Tuning a nanobody against a bacterial DUF6504 protein

An arginine near the start of the chain stands out on the strand-rich binding site of our target, a bacterial DUF6504 domain-containing protein. Nothing here is measured: every structure and every effect on binding is a model's prediction.

Target sequence: MRREAIDEAVAVRADFHGGTVKPVAFRRRGREHRVVRVNAHWVDRSGRHPRFYFSVTAEDGDIYQLQLHAGDLVWWLDSVTLEG

Starting nanobody: QVQLQESGGGLVQAGGSLRLSCAVSGSISSNSDMDWYRQAPGKQRELVASLLIGGYPIYADSVKGRFTITRDNAKNTVYLQMNSLKPEDTAVYYCHALQLRTSPGSRSKEYWGQGTQVTVSS

Here is the predicted structure of the unmutated complex.
Amino acid sequence: MRREAIDEAVAVRADFHGGTVKPVAFRRRGREHRVVRVNAHWVDRSGRHPRFYFSVTAEDGDIYQLQLHAGDLVWWLDSVTLEG
Amino acid sequence: QVQLQESGGGLVQAGGSLRLSCAVSGSISSNSDMDWYRQAPGKQRELVASLLIGGYPIYADSVKGRFTITRDNAKNTVYLQMNSLKPEDTAVYYCHALQLRTSPGSRSKEYWGQGTQVTVSS
């Protein structure tokens, strides 16, 4: 099992439903990664703008940490955890 | 600035238990992935447990069902409860934090503890 820090802005397709956000796919370096499960989510409201965090499992079986910055609506890929 | 200090290592018989502690100076646990790594002699350092932001735990297959990672936010401390210890669990155990980005102008940061020795005798 290995963790890799990424720190890249990424494109995310998300469903917005009833006041919730659910990432369903993201694109990194020309590849689309489909989300098969949202493992956990959390909102940090301590800063100037909220940050929405998501731990997701993609169809490759790896775990990706995504965050949405509400101030500019940019999604970030923070890290990946490989070979669990 | 930010410092991680491990404690709780020692010598224990196979089948025994230990609890490792990682005291964190500074308030980074709410925006960080908190990890335990280990390194046995002659081997590469490996990730054995992680408590991802939001409280989602991940374990290496070799420790699943035996090790439990938890956090006490009031004490700013991360724990690794190690049960049913085996000689192959013998290693130096390191606390690690990956502080995630908190603004568009910041980057993630890594912090390492100095390590604590765990020795499991047969």

Numbering is sequential along each chain and follows no antibody scheme. That arginine is target R3, which initially pairs with binder D33 and D35 in CDR1. CDR2 lies against target N39, W42 and I63, while CDR3 reaches target D7, H69 and W76. Each mutant is built on and compared with the template, the best design so far.

Binder Y56 in CDR2 rests on target N39, and binder P104 in CDR3 grazes target H69, D72 and W76. Which way does binding move with Y56F and P104S?

Result: predicted binding improves, and this mutant becomes the template. F56 stays on target N39, while S104 hydrogen-bonds to target H69, D72 and W76. Serine offers donors that proline lacks, but either replacement could explain the gain.

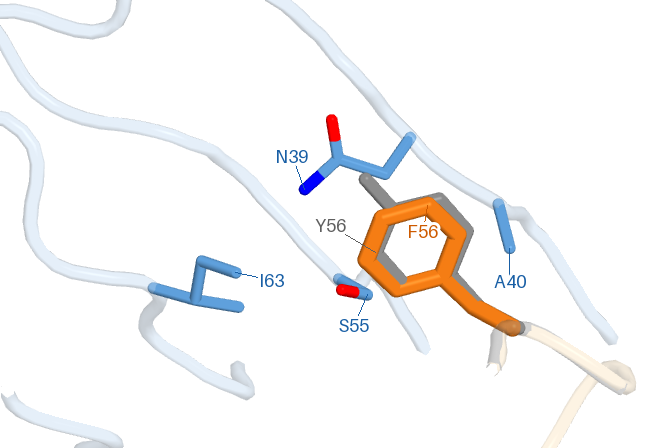
Y56F beside target N39, A40, S55 and I63, with the old side chain gray, the new one orange and target residues blue. In every panel, a dashed line is a polar contact in that particular model; a bond that most other predictions lack is treated as absent in the text.

Does F56Y, restoring the hydroxyl on the ring against target N39, make a better, worse or equivalent binder?

Result: a worse binder is predicted, so F56 stays. Tyrosine adds a hydrogen bond to target R37, which perhaps fails to repay the cost of stripping water from the hydroxyl.

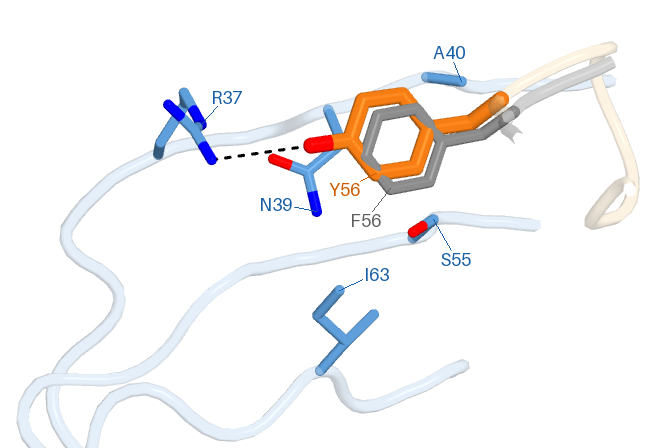
F56Y near target R37, N39 and A40.

Binder D35 forms a salt bridge with target R3. Would you expect D35K to destabilise the complex?

Result: yes, severe destabilisation is predicted, and D35 stays. The mutant cannot be placed reliably on the target, probably because lysine turns attraction to the arginine into repulsion.

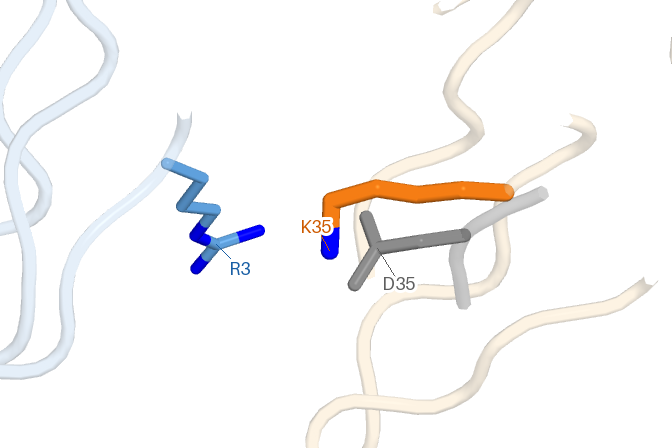
D35K with target R3.

Binder S108 in CDR3 hydrogen-bonds to target D7. Does S108L retain, exceed or fall short of the template's binding?

Result: it exceeds it in the prediction and is carried forward. Leucine lies against target D7 and D78, and binder L47, S50 and S103 gain hydrogen bonds. Covering more surface may matter more here than serine's polar bond.

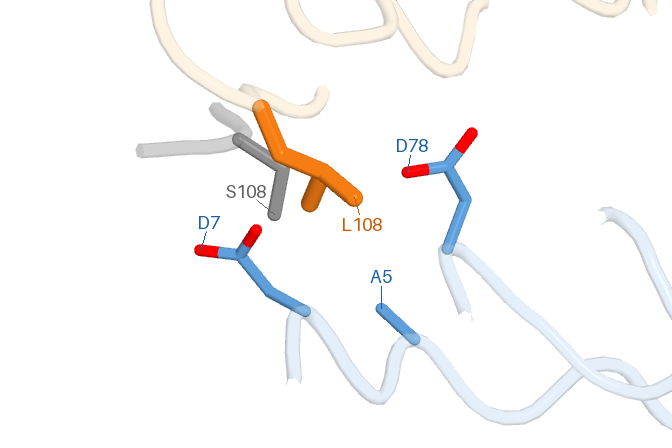
S108L beside target A5, D7 and D78.

Binder N31 in CDR1 hydrogen-bonds to target W42, and binder S103 in CDR3 to the backbone of target D44, H49 and R51. How does binding respond to N31L with S103E?

Result: predicted binding deteriorates sharply, and the template stands. L31 finds no lasting partner, and E103 has only a backbone hydrogen bond to target R51. Lost polar bonds at either position could be responsible.

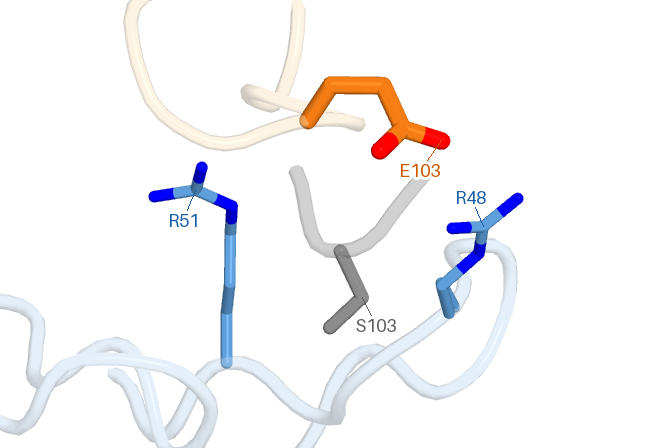
S103E near target R48 and R51, with the old binder overlaid on the new pose.

In CDR3, binder R101 forms a salt bridge with target D7 and contacts target Y53, Q67 and W76, while binder L108 covers target D7 and D78. Is R101Y with L108D better, worse or equivalent?

Result: a far worse binder is predicted, and neither replacement is kept. No dependable pose emerges. Removing a positive charge and adding a negative one probably suits this acidic patch poorly.

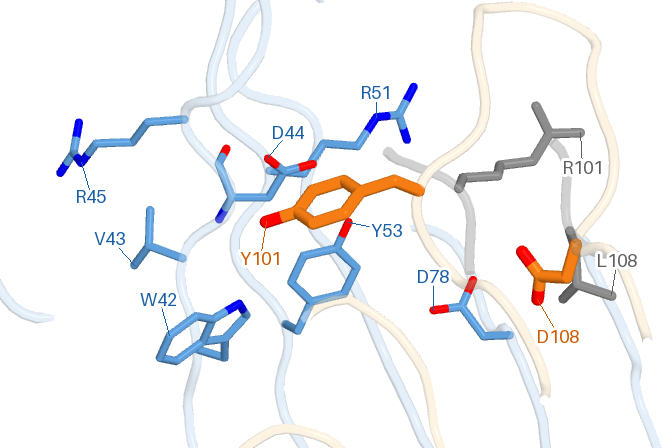
R101Y and L108D overlaid on the earlier design's pose, near target W42, D44, R51, Y53 and D78.

Binder I53 in CDR2 sits against target W42 and Y53, and binder S103 holds the target backbone around D44. Would I53A with S103R destabilise the complex?

Result: yes, the modelled complex is much less stable, so both are dropped. Alanine reaches only target W42, and arginine merely brushes target D7. Reduced packing and lost hydrogen bonds may both contribute.

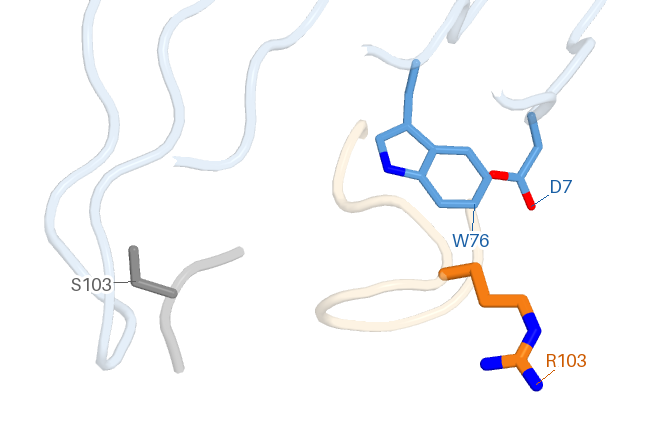
S103R near target D7 and W76, with the old binder overlaid on the new pose.

Binder S104 now contacts target S46, while binder L108 still covers target D7 and D78. Does S104P with L108N match, exceed or fall short of the template?

Result: predicted binding falls short, and the template stays. Proline only skims the target, and asparagine holds target D7 but leaves D78. Binder S103 also loses its bonds to target D44, suggesting a less well seated loop.

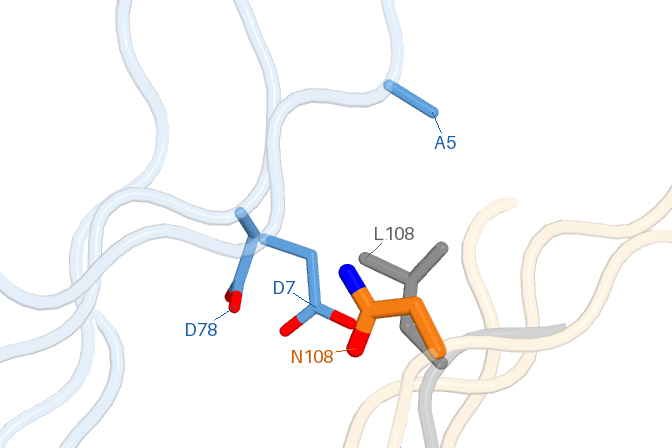
L108N beside target A5, D7 and D78.

Binder G54 in CDR2 scarcely reaches target A40 and W42, and binder S104 has a backbone hydrogen bond to target S46. Which way do G54S and S104N move binding?

Result: computed binding deteriorates greatly, and both are discarded. S54 meets target A40 and H41, while N104 leaves target S46 and just grazes W76. That lost bond, or the loss of glycine's flexibility, may be the cost.

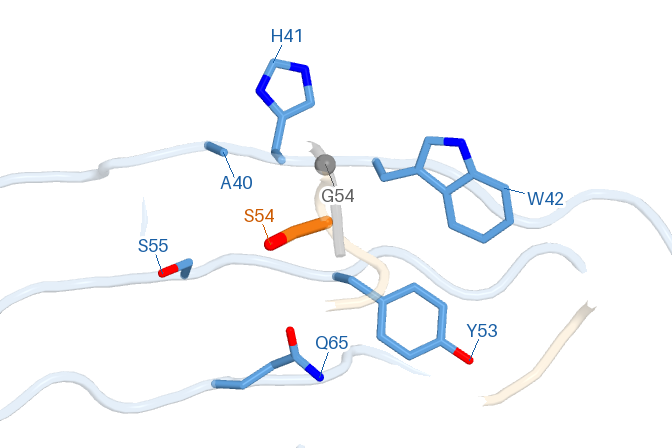
G54S near target A40, H41 and W42.

Binder I53 leans on target W42 and Y53, and binder S104 on target S46. Does I53E with S104P give a better, worse or equivalent binder?

Result: a better binder is predicted, and it becomes the template. E53 hydrogen-bonds to target W42 and lies against both W42 and D44, despite the latter's like charge. P104 makes only faint contact, and binder L52 shifts onto target W42. Glutamate may suit tryptophan's ring NH, but its effect is not isolated.

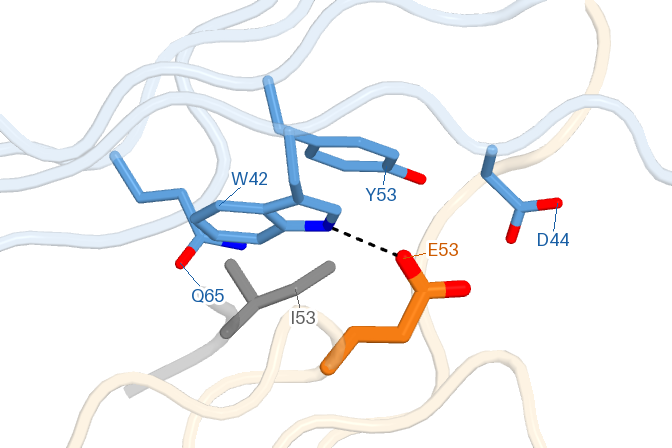
I53E among target W42, D44, Y53 and Q65.

Binder D33 forms a salt bridge with target R3 and a hydrogen bond with Q65, while binder Y59 in CDR2 brushes target M1. What happens to binding with D33Y and Y59M?

Result: predicted binding deteriorates steeply, and the template holds. Y33 touches the same partners without the salt bridge, M59 stays peripheral, and binder E53 loses its bond to target W42. The missing charge is a plausible cause.

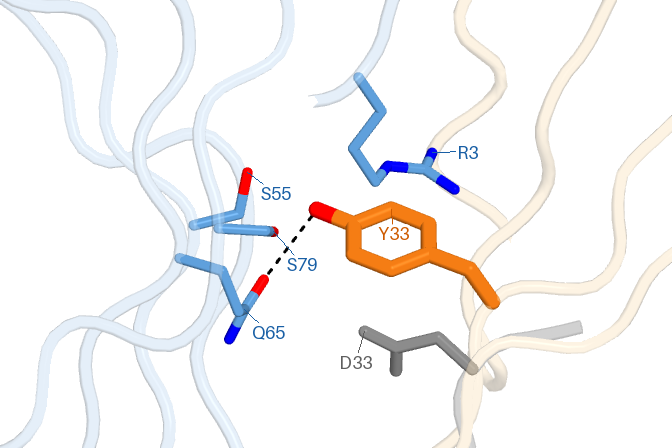
D33Y among target R3, S55, Q65 and S79.

Binder D33 pairs with target R3, and binder F56 covers target N39 and A40. Are the larger side chains of D33E and F56W better, worse or equivalent?

Result: a much worse binder is predicted, so neither is adopted. E33 keeps the salt bridge but trades target Q65 for S79, W56 keeps the ring's partners, and binder E53 again loses its bond to target W42. Fit seems to matter as well as charge, though either replacement could be at fault.

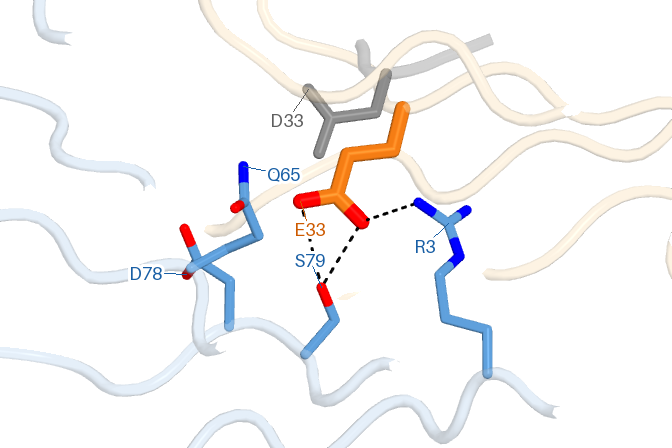
D33E among target R3, Q65, D78 and S79.

Binder I58 in CDR2 rests on target M1 and I63, and binder S103 now only grazes target H69. Would I58L with S103T destabilise the complex?

Result: no, predicted stability stays about the same, and the template is unchanged. L58 touches its partners more lightly, and T103 still grazes target H69. These conservative replacements apparently disturb little.

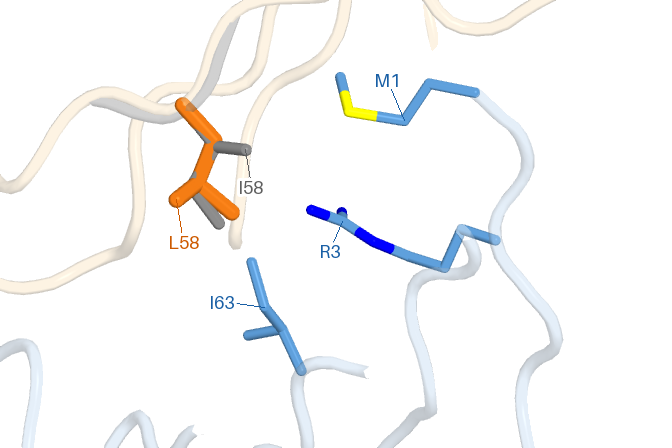
I58L near target M1, R3 and I63.

Binder E110 in CDR3 lies against target A5. Does E110Q retain, exceed or fall short of the template's binding?

Result: it roughly retains it in the model and is not adopted. Glutamine hardly reaches target A5, and the charge, having no salt-bridge partner on the target, seems dispensable.

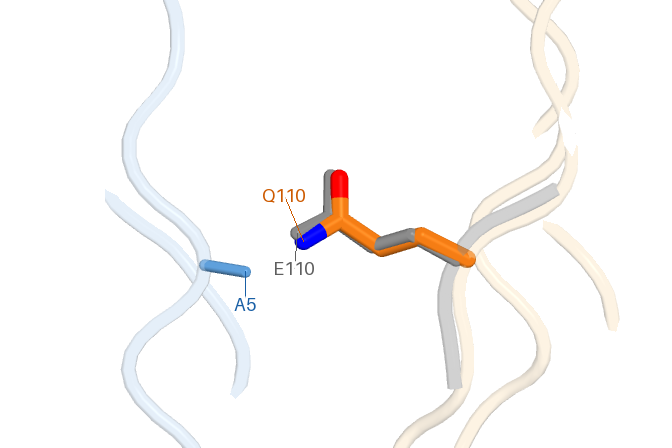
E110Q beside target A5.

Binder L108 covers target D7 and D78, and binder E110 meets target A5. Does binding shift with L108I and E110S?

Result: no clear change is predicted, and the template remains. Isoleucine preserves leucine's contacts, while S110 has no stable partner, suggesting that the contact with target A5 adds little.

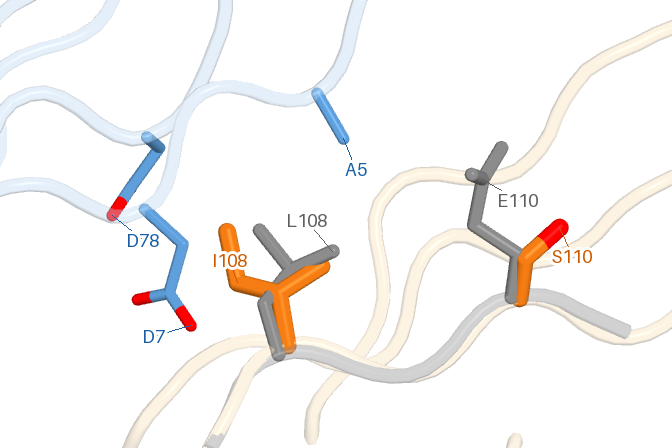
L108I and E110S near target A5, D7 and D78.

Besides its packing, binder L108 has a backbone hydrogen bond to target D7. Is L108I alone better, worse or equivalent?

Result: an equivalent binder is predicted, and leucine stays. Isoleucine keeps that bond and the packing against target D7 and D78, so either branched shape appears to fit.

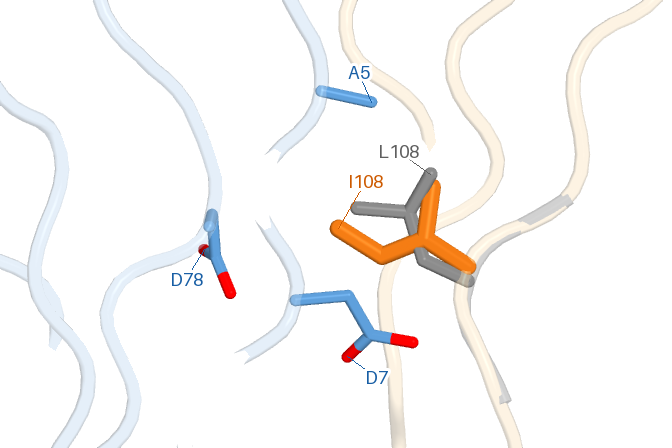
L108I beside target A5, D7 and D78.

The best design overall carries I53E, Y56F and S108L, with position 104 back to proline. It is predicted to bind far better than the starting nanobody, through a confidently modelled interface.

Final nanobody: QVQLQESGGGLVQAGGSLRLSCAVSGSISSNSDMDWYRQAPGKQRELVASLLEGGFPIYADSVKGRFTITRDNAKNTVYLQMNSLKPEDTAVYYCHALQLRTSPGSRLKEYWGQGTQVTVSS

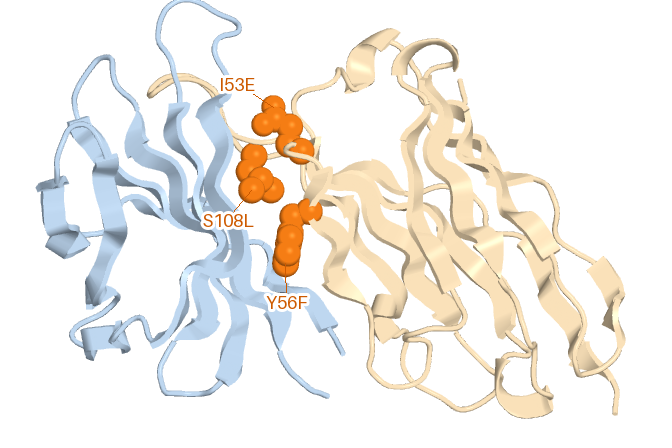
The final complex, with the target pale blue, the binder pale orange and side chains that differ from the start as orange spheres.

So what does this target want? The predictions favor aspartates at binder positions 33 and 35, facing target R3. They favor phenylalanine over tyrosine at binder 56, against target N39 and A40, and leucine or isoleucine at binder 108, over target D7 and D78. The best design also sets binder E53 against target W42 and binder R101 against target D7, although those positions are tested only in paired replacements. Binder positions 58, 103 and 110 tolerate mild changes in the final template.

The clearest thing to avoid, by these predictions, is positive charge at binder 35. Paired replacements also cast doubt on extra bulk at binder 33 or 54, long charged side chains at 103, and an acid at 108. Finally, an added hydrogen bond, as tyrosine at 56 shows, does not guarantee better predicted binding.